# Redesigning a minibinder for a response regulator domain

The target is a response regulatory domain-containing protein from Gammaproteobacteria: MKLLIVEDGQYKSERVVEYIETTFDSFEISIACSYSTGVKFIVEERPEIVILDMSLPTFDEVNGQGGGDKRMYGGLDIARQIQRRKINSSFLFLTQHESFTENPKLGKRSDIDRMAKETYAELYLGYIYYEHNGFKWKDELKDILSSYA

The starting binder has 73 residues: QDFALKLQEAESISQLFYAFEDSAFDAEEEGYPAVSVIRFYDFAEKLVKAGADLETLKEKMIQYFEEVFEEEQ

The binder's second and third helices meet a target surface combining aromatic Y35 and F59, a glycine-rich loop at G66–D69, and positively charged K40, R71, R80 and R84.

All structures and outcomes here are computed, not measured. Each step alters the best design so far, the incumbent. Substitutions always refer to the binder.

## Step 1

I13 touches target D69, D22 pairs with target R80 and R84, and V48 rests on target F59. What does I13V/D22E/V48R do?

Result: Computed binding goes down. The model cannot place this variant reliably, so the cause is unclear.

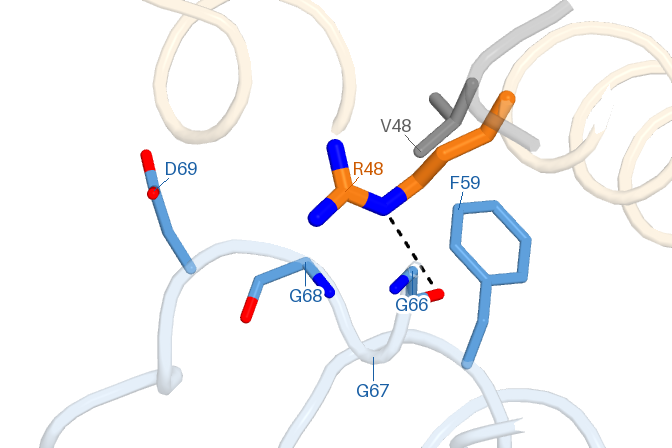
V48R near target F59 and G66–D69, with the old side chain gray, the new one orange and target residues blue. Here and below, any dashes link polar atoms that lie close in one sampled model; only those that persist from model to model count as bonds in the text.

## Step 2

D26 forms a salt bridge with target R84, while K49 hydrogen-bonds to the target backbone at D60 and G66. What if D26N/K49M removes both charges?

Result: The pair is predicted to weaken binding. No dependable pose emerges, but methionine cannot donate lysine's hydrogen bonds, which may contribute.

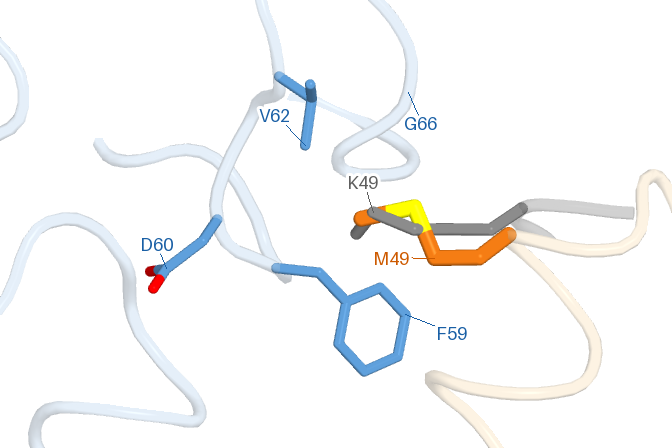
K49M beside target F59, D60, V62 and G66.

## Step 3

V37 grazes target R85, and L57 has no lasting target contact. How does V37I/L57K fare?

Result: It is predicted to be tolerated, with little change, and the incumbent stays. I37 reaches target V43, while binder I13 loses target D69. Gains and losses may cancel.

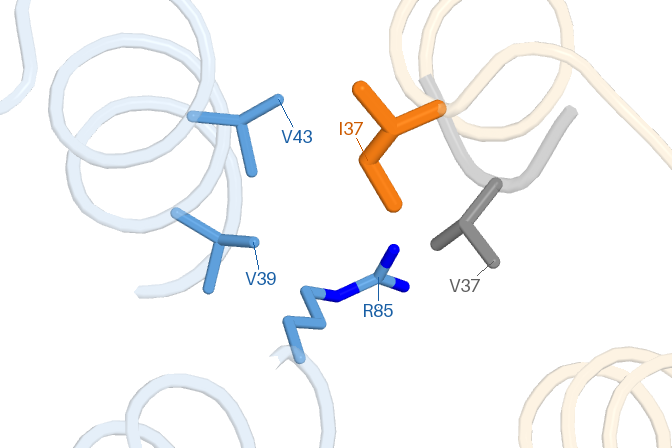
V37I with target V39, V43 and R85.

## Step 4

S14 bonds to target D69, Y41 meets target Y35 and S36, and E45 lies against target F59. What follows from S14T/Y41E/E45R?

Result: This variant is less likely to bind, by the model, and its placement is uncertain. Losing the Y41 ring is one possible cause among three.

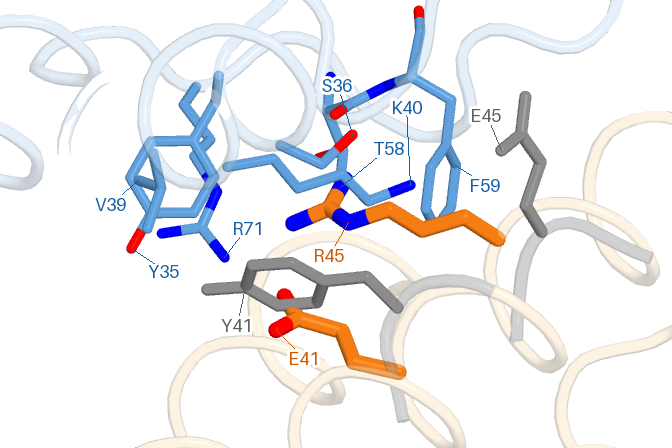
Y41E/E45R laid onto the earlier pose, near target Y35, S36, K40 and F59.

## Step 5

E21 engages target Y35 and R71, while A44 brushes target F59 and E45 leans on it. What about E21D/A44V/E45G?

Result: The combination is predicted to be damaging. No trustworthy pose explains why, though aspartate has less reach than glutamate and glycine tends to destabilize helices.

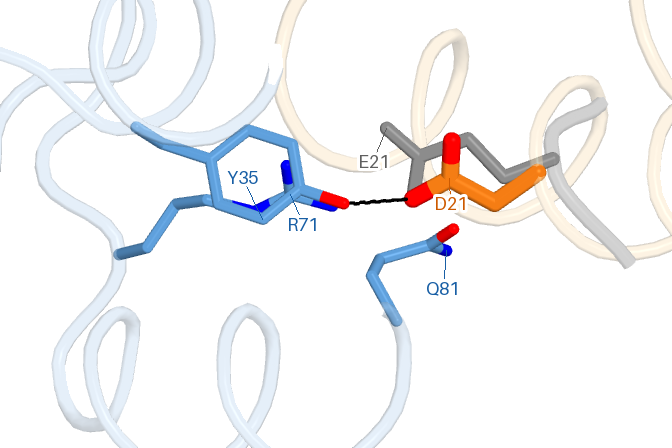
E21D among target Y35, R71 and Q81.

## Step 6

F17 sits against target T58 and F59, and binder E45 also touches F59. How does F17R/E45I affect things?

Result: It is predicted to diminish binding. The new contacts are unresolved, but putting a charge where a ring lay against the target could be costly.

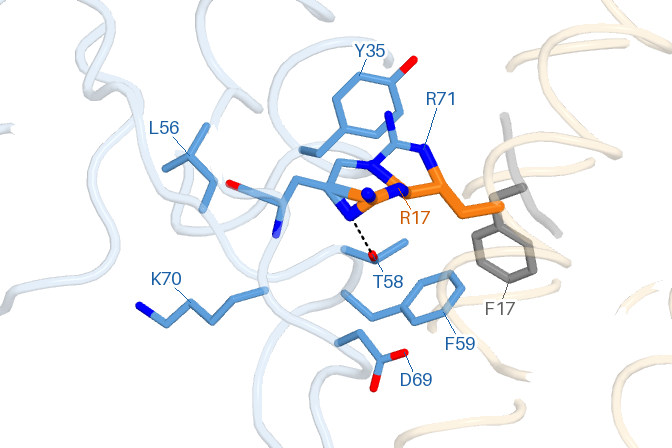
F17R near target Y35, T58, F59 and R71.

## Step 7

Y18 contacts target R71 and D77, and F25 lies along target R84. What comes of Y18N/F25W?

Result: Computed binding holds about level, so the starting design remains the incumbent. N18 hydrogen-bonds to target R71 and W25 still covers target R84, suggesting that position 18 can manage without a ring.

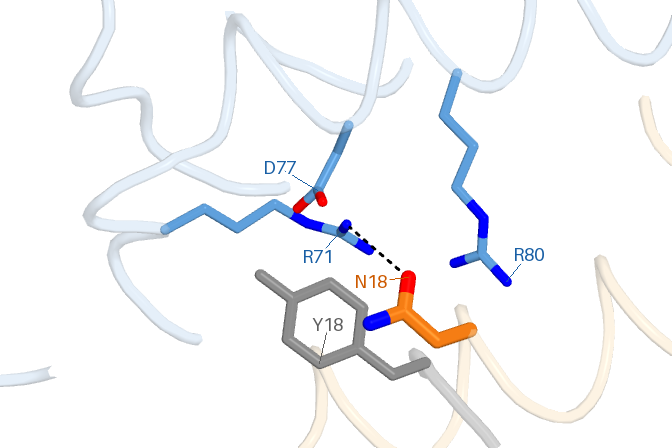
Y18N with target R71, D77 and R80.

## Step 8

Y18 touches target R71 and D77, V48 meets target F59, and K49 holds the target backbone at D60 and G66. What does Y18D/V48Y/K49R do?

Result: The trio is predicted to strengthen binding and becomes the incumbent. D18 forms a salt bridge with target R71, though close to the target's like-charged D77. Y48 lies against target F59 and bonds to the G68 backbone. R49 keeps lysine's backbone partners and adds target Q65.

Glycine-rich loops leave their backbone accessible, which may suit a ring that donates a hydrogen bond. Still, no substitution can be credited alone.

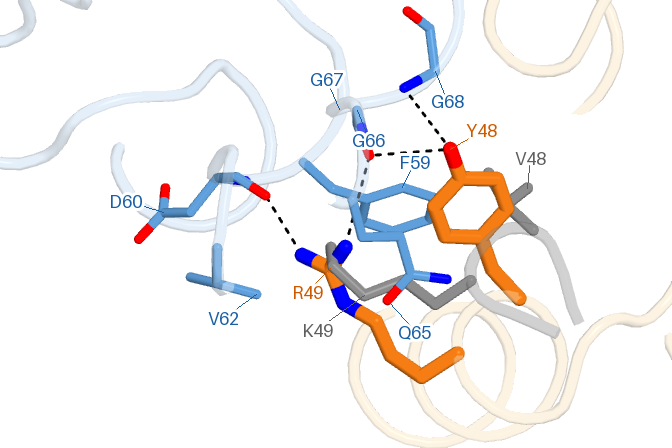
V48Y/K49R beside target F59, D60 and Q65–G68.

## Step 9

I13 makes a backbone hydrogen bond to target D69, and E45 rests on target F59. How does I13L/E45Y compare?

Result: By the model, binding becomes less likely. With no reliable pose, crowding around target F59 is only a guess.

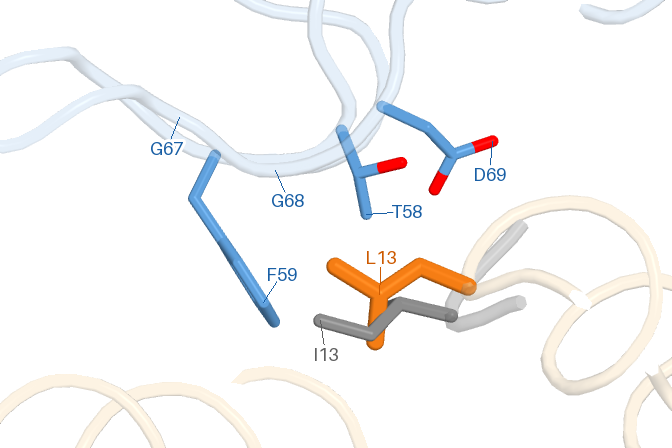
I13L near target T58, F59 and D69.

## Step 10

V37 now touches target V43 and R85, while Y64 makes no consistent target contact. What happens with V37I/Y64H?

Result: Computed binding goes up, and both substitutions carry forward. I37 lies against target R85, H64 stays off the interface, and binder D18 no longer sits near target D77. V37I brought no net gain alongside L57K, so H64 or the changed background may matter.

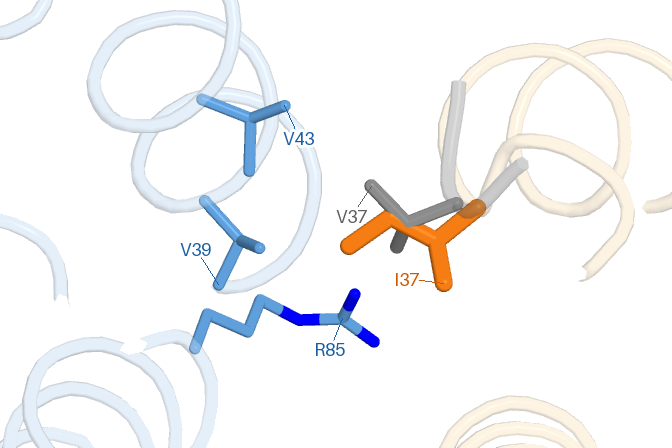
V37I beside target V39, V43 and R85.

## Step 11

I37 contacts target R85, and Y41 spans target S36, V39 and K40. What is the effect of I37K/Y41H?

Result: The pair is predicted to weaken binding sharply. K37 only skims target R85, while H41 bonds to target S36 and keeps V39 but loses K40. Charge repulsion and a smaller ring are both plausible causes.

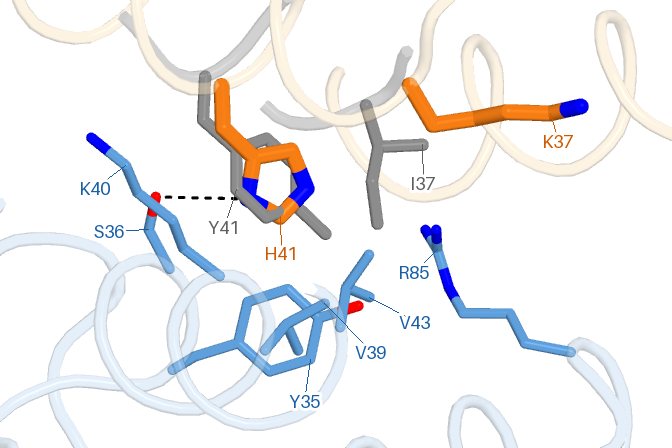
I37K/Y41H with target S36, V39, K40 and R85.

## Step 12

F17 nestles among target Y35, T58 and F59, and I38 lies against target K40 and E44. Where does F17V/I38D lead?

Result: Computed binding drops. V17 hardly reaches the target, and D38 puts a negative charge near target E44. Both substitutions probably sacrifice useful nonpolar packing.

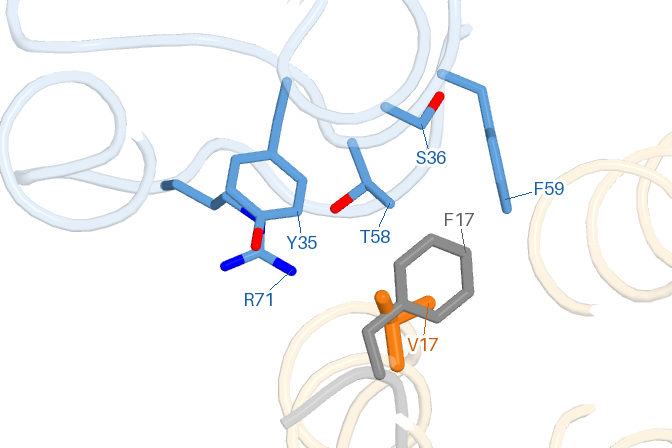
F17V among target Y35, T58 and F59.

## Step 13

I37 leans on target R85, while Y48 touches target F59 and bonds to the G68 backbone. What does I37Q/Y48L bring?

Result: It is predicted to be severely damaging, and no credible pose is found. Leucine lacks tyrosine's ring and hydroxyl, and glutamine makes position 37 polar. Either could be responsible.

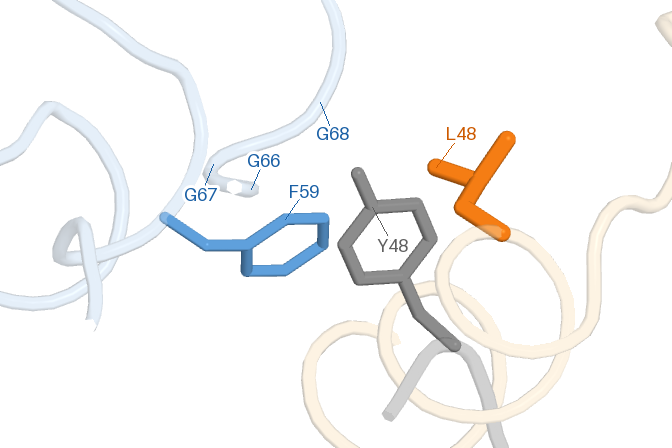
Y48L near target F59 and G66–G68.

## Step 14

Q1 and K6 have no stable target contacts, whereas Y48 engages target F59 and G68. How does Q1M/K6R/Y48H fare?

Result: The set is predicted to boost binding and becomes the incumbent. H48 keeps a ring against target F59 and bonds to the G66 backbone, while binder R49 loses its bonds to target Q65 and G66. M1 and R6 remain off the interface. Histidine appears to suit the loop, but the contacts do not clearly explain the gain.

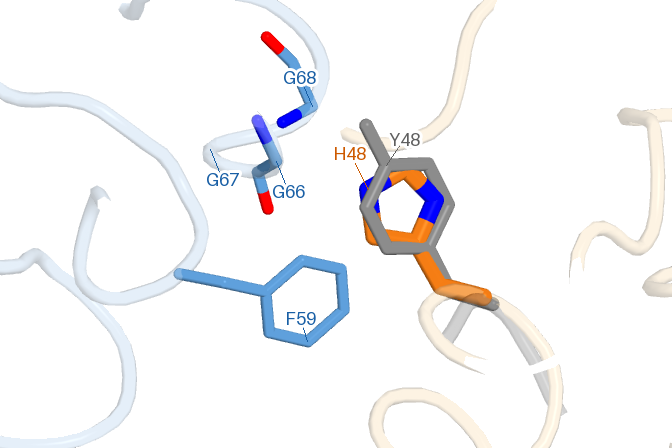
Y48H beside target F59 and G66–G68.

## Step 15

I13 now touches target T58 and F59 and keeps its backbone bond to D69. Binder Q63 has no regular target partner. What about I13F/Q63E?

Result: The substitutions are predicted to diminish binding. F13 retains those contacts and adds target G68, and E63 gains none, so the contacts leave the decline unexplained.

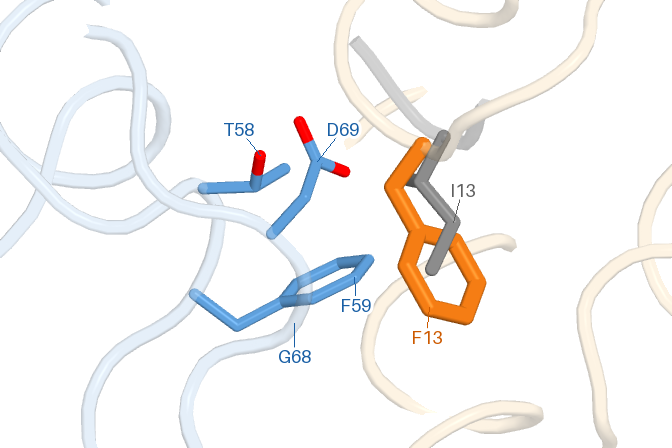
I13F with target T58, F59, G68 and D69.

## Step 16

Neither A27, in the binder's second helix, nor Y32, in the following loop, steadily touches the target. What does A27I/Y32L do?

Result: The pair is predicted to be advantageous and is kept. L32 makes a backbone hydrogen bond to target R85, while I27 stays out of contact. Binder F25 gains target R85, and binder E29 and E30 reach target K86, although binder I13 loses target T58 and binder D22 loses target R80. The substitutions may reposition the binder's loop, bringing its neighbors into play.

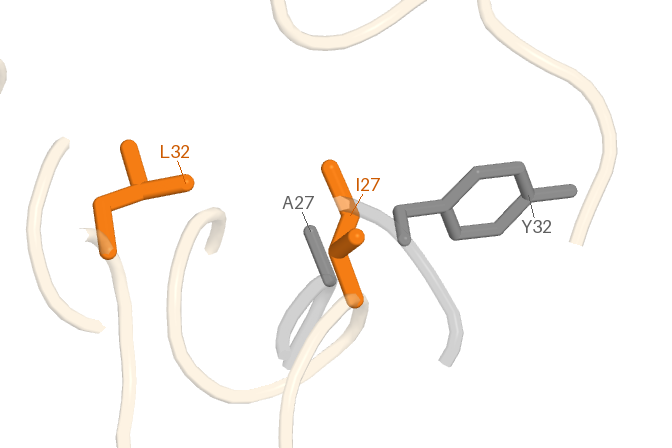
A27I/Y32L with the old binder laid onto the new pose and no target residue close enough to draw.

## The final design

The best design overall comes from step 16: MDFALRLQEAESISQLFDAFEDSAFDIEEEGLPAVSIIRFYDFAEKLHRAGADLETLKEKMIQHFEEVFEEEQ

It carries Q1M/K6R/Y18D/A27I/Y32L/V37I/V48H/K49R/Y64H. By the model, it is far more likely to bind than the start, and its interface is predicted with confidence.

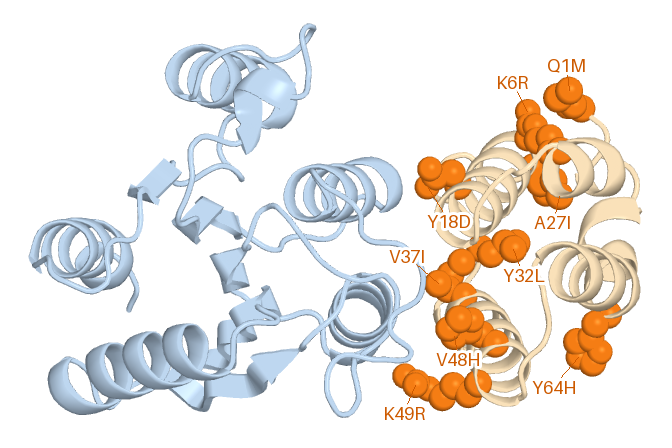
The final complex, with the target pale blue, the binder pale orange and side chains that differ from the start as orange spheres.

## What this target wants

Substitutions came in groups, so these preferences are inferences. Around target F59 and the glycine-rich loop, the predictions favor binder I13, aromatic F17, E45, a hydrogen-bonding ring at 48 (histidine or tyrosine) and a long, positive donor at 49.

Along the target's helices, they favor nonpolar side chains at binder positions 37 and 38 and large rings at 25 and 41. Acids complement the target's positive charges: binder D18, E21, D22 and D42 pair with target R71, R85, R84 and K40, respectively. With I27 and L32 in place, binder E29 and E30 also pair with target K86.

The predictions argue against shrinking or charging the binder's rings at 17 and 41, placing lysine or glutamine at 37 or an acid at 38, and using leucine or arginine at 48 or methionine at 49. Every variant that replaces I13 or E45 also lowers computed binding.